An isoleucine on a short helix of the target sits amid the site this minibinder covers, with a valine beside it and a proline-bearing strand nearby. The target is an HTH LytTR-type domain-containing protein from Paenibacillus, and the binder is a 76-residue design that meets it with two helices. All structures and effects described here come from computer models, with no experimental test behind them.

Target sequence: MNLPLPCINKNKDKVSVFIEEVVLFTVQKNDLLVHTVTEKYILRLQGSLDAFEVIFSPFGFSKLDSGNLVHLAKIKYIDEKLRTAHFDNNLQVNISMPNMHKVKHLPRKTKKTRVDHAI

Starting binder: SRRIRKIENAMKVLRNNIAEYKKLLAEAKADRKAAGGPKTKRGKKAQILINAYKATIKSLKVRLKDAKKMYRKALQ

Binder helix 1 runs across the target's Val54, Ile55, Leu45 and Pro6, while helix 2 reaches its N-terminal residues, Ser16 and Pro58. Every substitution is in the binder, and each variant is compared with the template, the best design up to that point.

N17L, in helix 1, is predicted to be harmful. Binder Asn17 rests against target Leu45, and leucine keeps that contact while adding Ile55. Elsewhere, binder Lys6 loses its salt bridge to target Glu53, and binder Val13 and Tyr21 part from target Gly47 and Pro6. In this template, those losses may outweigh the extra hydrophobic contact.

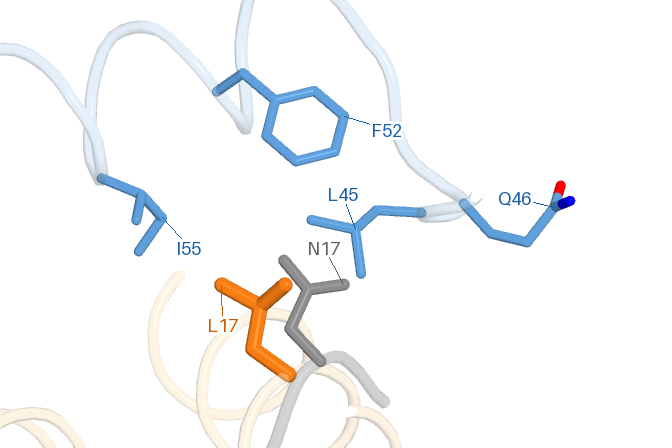
N17L is shown with the old side chain in gray, the new one in orange, and target Leu45, Gln46, Phe52 and Ile55 in blue. In every panel, a dashed line is a polar contact in that particular model; the discussion ignores those that don't recur across predictions.

L14A and T56A together are predicted to be helpful. Binder Leu14 in helix 1 lies against target Ile55, and Thr56 in helix 2 against target Leu3, whereas the alanines only graze the surface. Binder Arg63 trades a backbone hydrogen bond to target Val54 for packing against Ile55, and binder Met70 reaches Val54. Smaller side chains may let the helices settle differently, though neither substitution can be credited alone. This variant becomes the template.

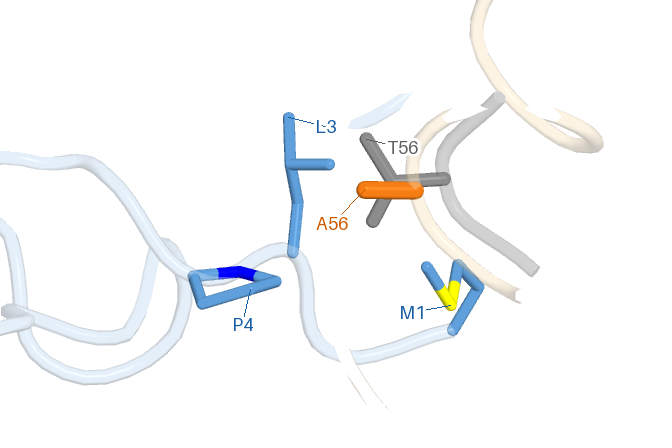
T56A is shown beside target Met1, Leu3 and Pro4.

A52L, in helix 2, is predicted to be helpful and is carried forward. The alanine touches target Pro4, while the longer leucine reaches target Phe18. Binder Ala14 also closes on target Ile55, although binder Tyr53 leaves Pro4. Covering an aromatic ring with an aliphatic side chain is a plausible source of the gain.

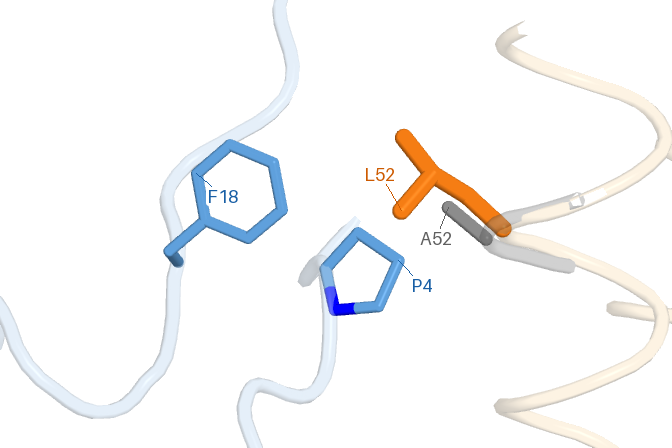
A52L appears with target Pro4 and Phe18.

Combining K6E with L52F is predicted to be very harmful, and the binder can no longer be placed reliably. In the template, Lys6 forms a salt bridge with target Glu53 and lies against Asp50 and Val54, so glutamate would bring a negative charge to an acidic patch. Phenylalanine might also fit against target Phe18 less well than leucine does. The two effects cannot be separated.

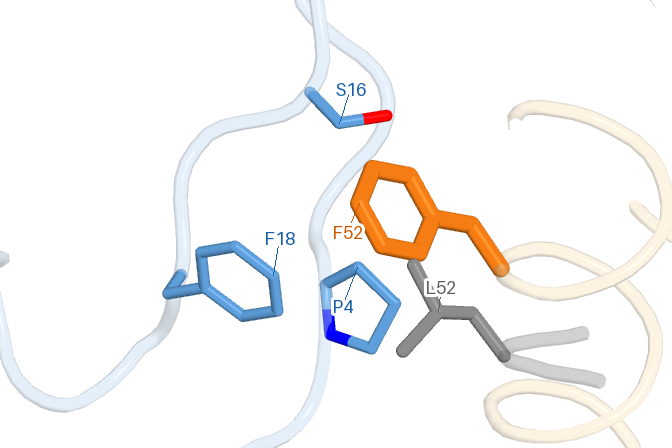
L52F is drawn near target Pro4, Ser16 and Phe18.

For A14Q, the predicted effect is harmful. Glutamine touches target Ile55 just as alanine does, and binder Glu20 gains a salt bridge to target Arg44. However, binder Ala10, Arg63 and Met70 lose their respective contacts with target Ala51, Ile55 and Val54. A longer, polar side chain may keep the binder from lying close to this hydrophobic helix face.

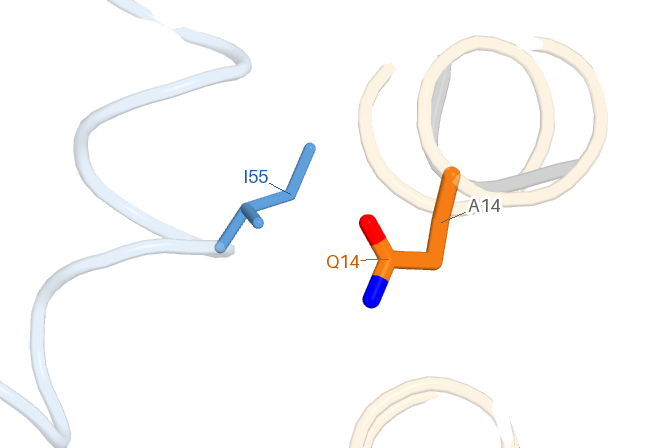
A14Q is shown next to target Ile55.

R63M with M70Q, both in helix 2, is predicted to be harmful. Methionine at 63 keeps arginine's contact with target Ile55 but exchanges Pro58 for Phe59. Glutamine at 70 hardly reaches target Val54, which the original methionine covers. Losing that nonpolar cover could matter, as could losing the arginine.

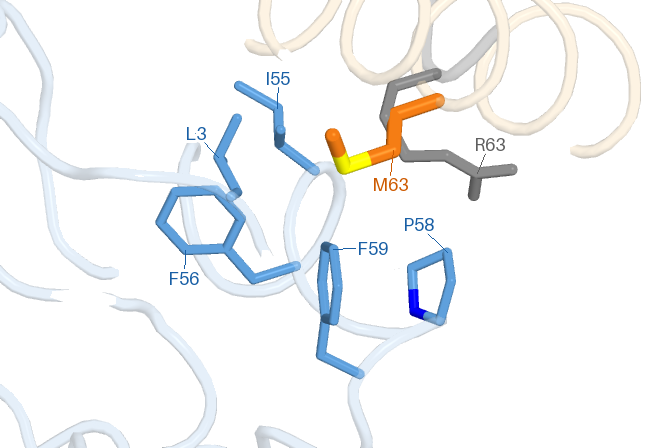
R63M appears among target Leu3, Ile55, Phe56, Pro58 and Phe59.

The variant carrying A10I and L52M is predicted to be harmful. Isoleucine in helix 1 meets the same target residues as alanine, Ala51 and Val54, while methionine keeps target Phe18 and adds Pro4. One helical turn from position 10, binder Lys6 loses its hold on target Asp50, Glu53 and Val54. Crowding there is possible, but this pair does not isolate the cause.

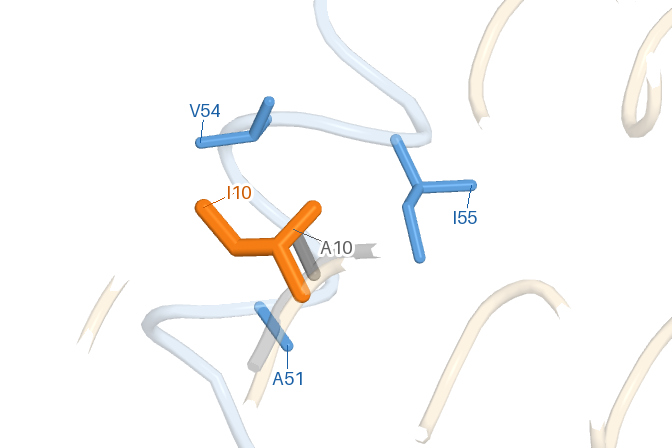
A10I is drawn against target Ala51, Val54 and Ile55.

Y21W is predicted to be severely harmful, leaving no dependable model of the complex. Binder Tyr21, in helix 1, hydrogen bonds to the backbone of target Pro4 and sets its ring against Pro6 and Leu45. Tryptophan is larger and lacks the hydroxyl, so it probably cannot reproduce that combination of shape and hydrogen bonding.

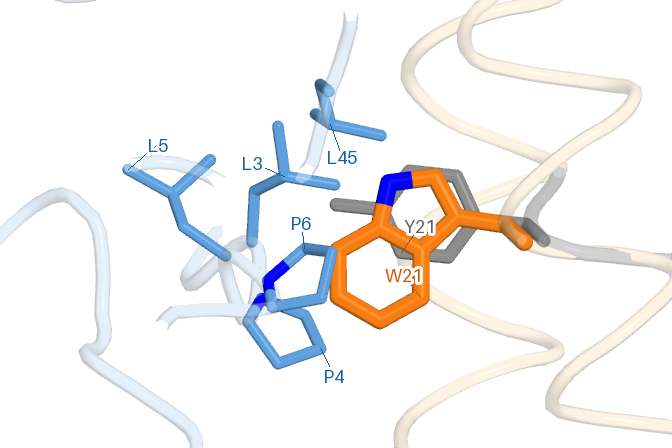
Y21W is laid onto the earlier design's pose, with target Leu3, Pro4, Leu5, Pro6 and Leu45.

A strongly harmful effect is predicted for A14F. The ring touches target Val54 as well as alanine's partner Ile55, and new contacts appear elsewhere, including a salt bridge from binder Glu27 to target Lys14. Binder Lys6, however, comes away from target Asp50, Glu53 and Val54. Together with the glutamine result, this suggests that bulk at position 14 disturbs the seating of helix 1.

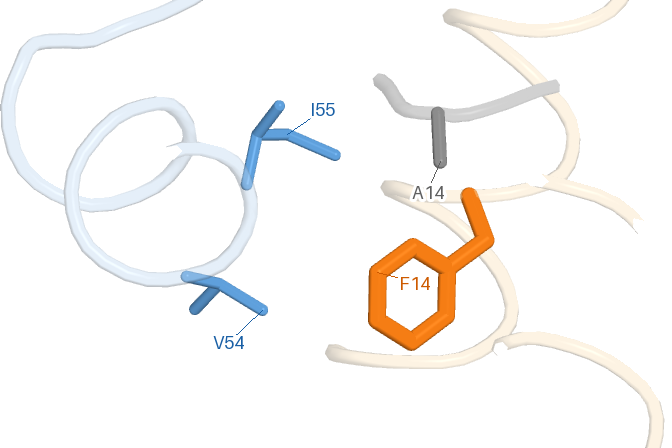
A14F is shown with target Val54 and Ile55.

Y53R, in helix 2, is predicted to be harmless but offers no gain, so the template keeps tyrosine. Both side chains only brush target Ser16, which may explain why even a new charge makes little difference.

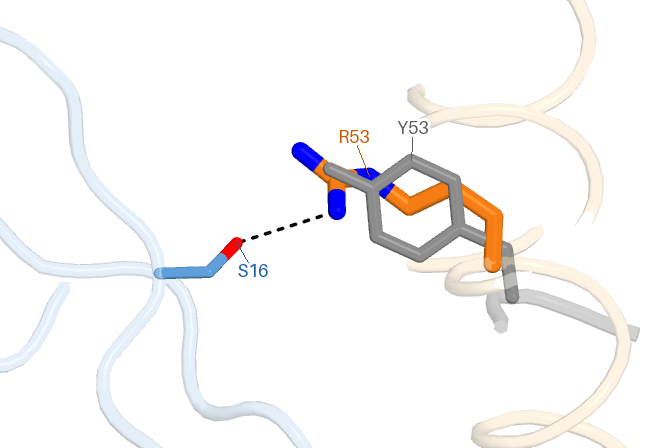
Y53R appears beside target Ser16.

N17H plus Y53F is predicted to be neutral and is not adopted. Histidine retains asparagine's contact with target Leu45, adds target Phe52 and hydrogen bonds to the backbone of Gln46. Phenylalanine reaches target Pro4, where the template's tyrosine only skims Ser16. The interface looks richer, and the contacts do not explain why it fares no better.

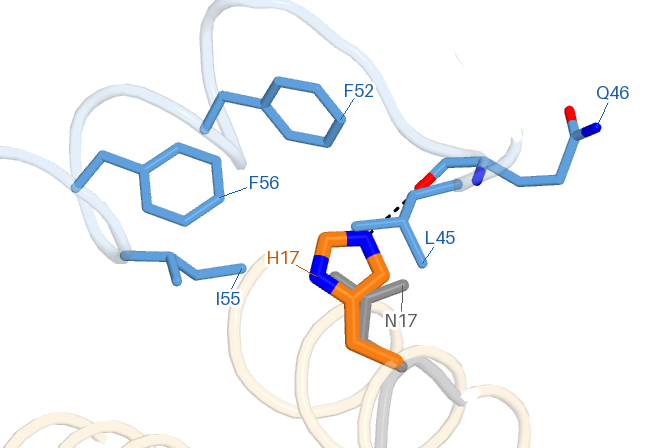
N17H is drawn among target Leu45, Gln46, Phe52, Ile55 and Phe56.

On its own, A10I is predicted to be harmful. Isoleucine again keeps alanine's contacts with target Ala51 and Val54, and binder Lys6 again disengages, despite gains such as a salt bridge from binder Glu20 to target Arg44. This substitution is thus enough to set the design back without L52M, perhaps because isoleucine is too large for such a close approach between helices.

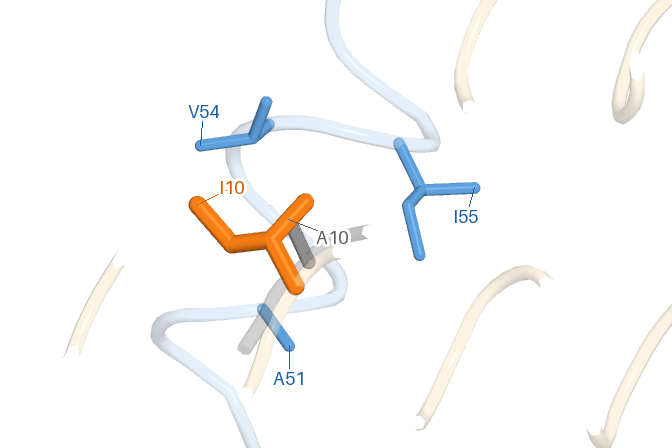
A10I is shown facing target Ala51, Val54 and Ile55.

Pairing K6G with R63F is predicted to be very harmful. Glycine has no side chain to replace lysine's salt bridge and packing, and it tends to destabilize helices. Phenylalanine at 63 stays on target Ile55 but swaps Pro58 for Val54. Binder Ala10, Ala14 and Ala56 also lose contacts, suggesting a wider loosening to which either substitution could contribute.

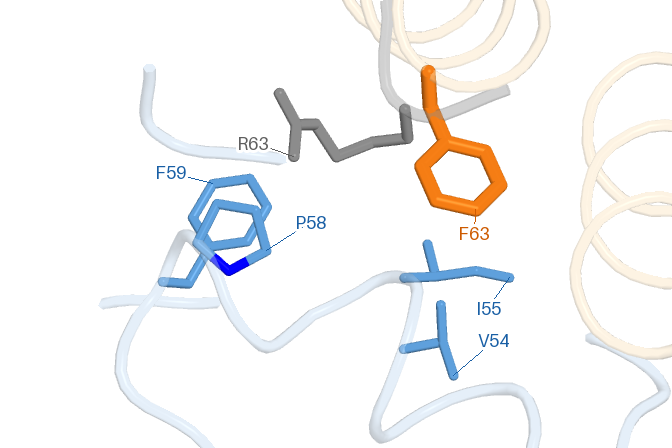
R63F appears with target Val54, Ile55, Pro58 and Phe59.

For A56V with L60A, both in helix 2, the predicted effect is severely harmful, and no trustworthy binding arrangement emerges. In the template, Ala56 sits against target Pro4 and Leu60 only grazes target Ile55. Branched valine may crowd the proline, or removing the leucine may weaken the binder's own core. Without a reliable structure, both ideas remain guesses.

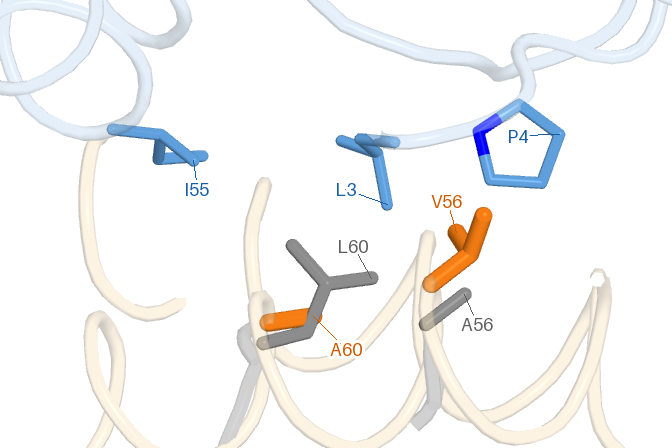
A56V and L60A are laid onto the earlier design's pose, near target Leu3, Pro4 and Ile55.

N17D is predicted to be highly harmful. The binder adopts a different pose, in which aspartate has left target Leu45 and only skims Met1 and Asn2. Aspartate is about the size of asparagine, so the likely problem is its charge, which is costly to bury against a hydrophobic surface.

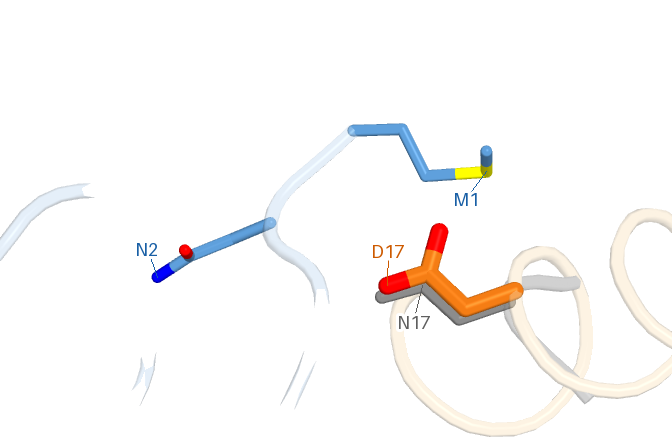
N17D is shown with the old binder laid onto the new pose, beside target Met1 and Asn2.

S59T, in helix 2, is predicted to be helpful. Serine scarcely reaches target Phe59, whereas threonine, with its extra methyl group, packs against it. Binder Arg63 gains hydrogen bonds to the backbone of target Val54 and Ile55, and binder Tyr53 replaces Ala56 against target Pro4. The methyl plausibly fills a small gap without crowding its neighbors. This variant is the new template.

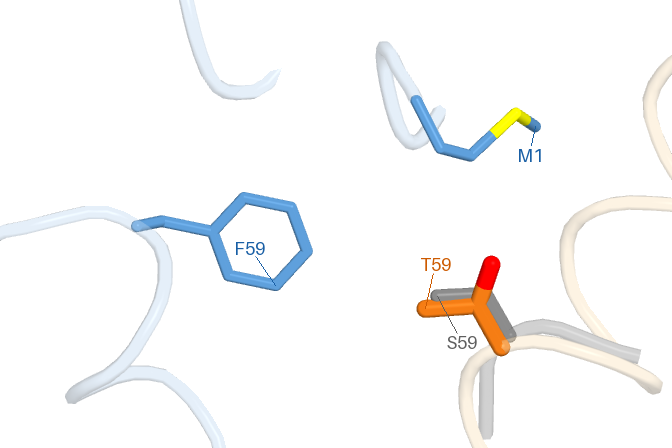
S59T is drawn with target Met1 and Phe59.

A10V is predicted to be harmless, with no advantage that would carry it forward. Valine keeps alanine's contacts with target Ala51 and Val54 and adds Ile55. Binder Lys6 disengages just as it does with isoleucine, so that loss is not always decisive. The smaller branch or the added packing may compensate, although the template has also changed.

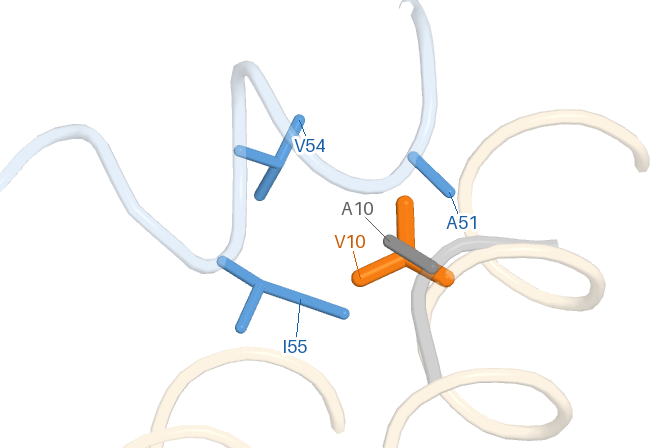
A10V appears against target Ala51, Val54 and Ile55.

Together, N51D and R63L are predicted to be neutral, and the template stands. Binder position 51, in helix 2, makes no consistent target contact with either side chain. Leucine at 63 gives up arginine's backbone hydrogen bonds but keeps target Ile55 and Pro58 and adds Phe56 and Phe59. Broader hydrophobic packing may roughly replace the polar interactions.

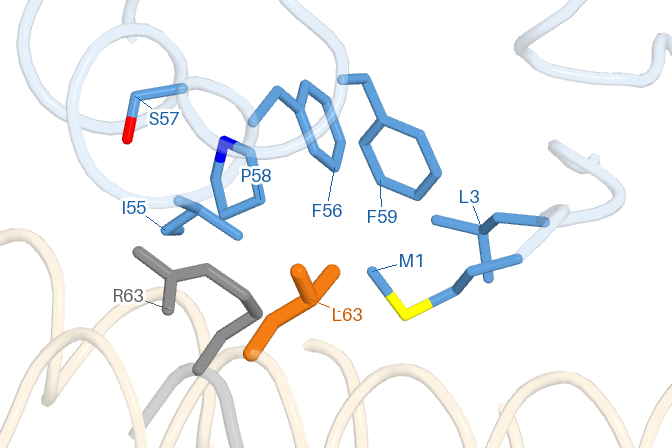
R63L is shown with nearby target residues including Ile55, Phe56, Pro58 and Phe59.

Made on the current template, N17L is predicted to be harmless, though it is not kept. Leucine holds asparagine's contact with target Leu45 and adds Pro6 and Phe56, while binder Glu20 pairs with target Arg44. In exchange, binder Val13 loses target Gly47 and Ala51, and binder Ala14 loses Ile55. Since the same substitution hurts the starting design, its effect appears to depend on the surrounding residues.

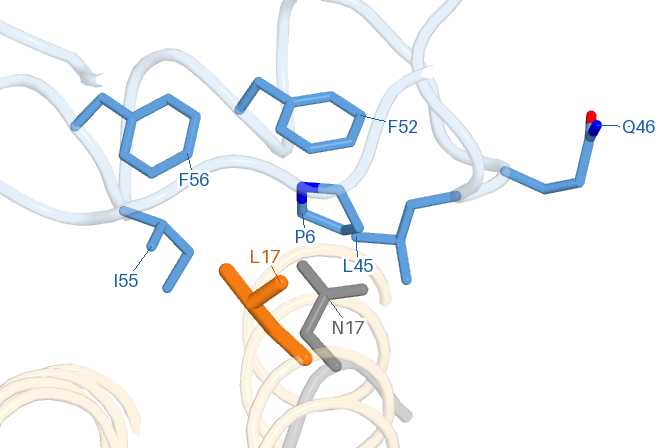
N17L is drawn among target Pro6, Leu45, Gln46, Phe52, Ile55 and Phe56.

The best design overall carries L14A, A52L, T56A and S59T. It is predicted to be far better than the starting binder, and its interface is modelled with confidence.

Final binder: SRRIRKIENAMKVARNNIAEYKKLLAEAKADRKAAGGPKTKRGKKAQILINLYKAAIKTLKVRLKDAKKMYRKALQ

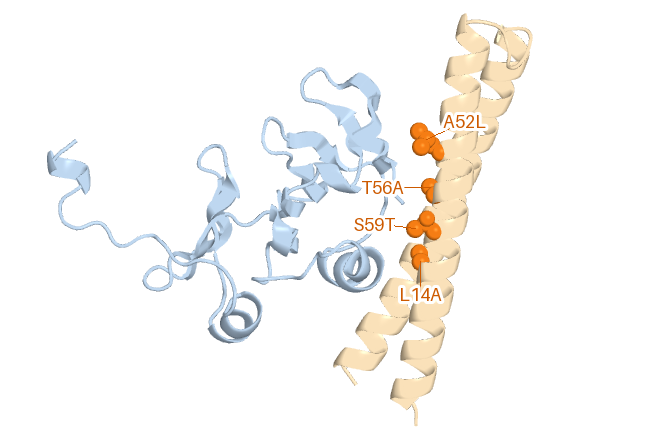
The whole final complex is shown with the target in pale blue, the binder in pale orange and the side chains that differ from the start as orange spheres.

Against this target, the predictions favor a binder whose helix 1 lies close to the hydrophobic face formed by target Ala51, Val54 and Ile55. That means alanine at binder position 14 and alanine or at most valine at 10, flanking Val13, with Lys6 facing target Asp50 and Glu53. Further along, they favor an uncharged residue at 17 against target Leu45, and tyrosine at 21 to hydrogen bond with the backbone of target Pro4.

On helix 2, the favored pattern is leucine at 52 against target Phe18, threonine at 59 against target Phe59, and, on the evidence of paired substitutions only, alanine at 56 and methionine at 70. Arginine at 63 engages the backbone of the target helix, though leucine appears tolerated there, and position 53 is permissive. The predictions argue against glutamine or phenylalanine at 14, isoleucine at 10, aspartate at 17 and tryptophan at 21, and less directly against replacing Lys6 with glutamate or glycine.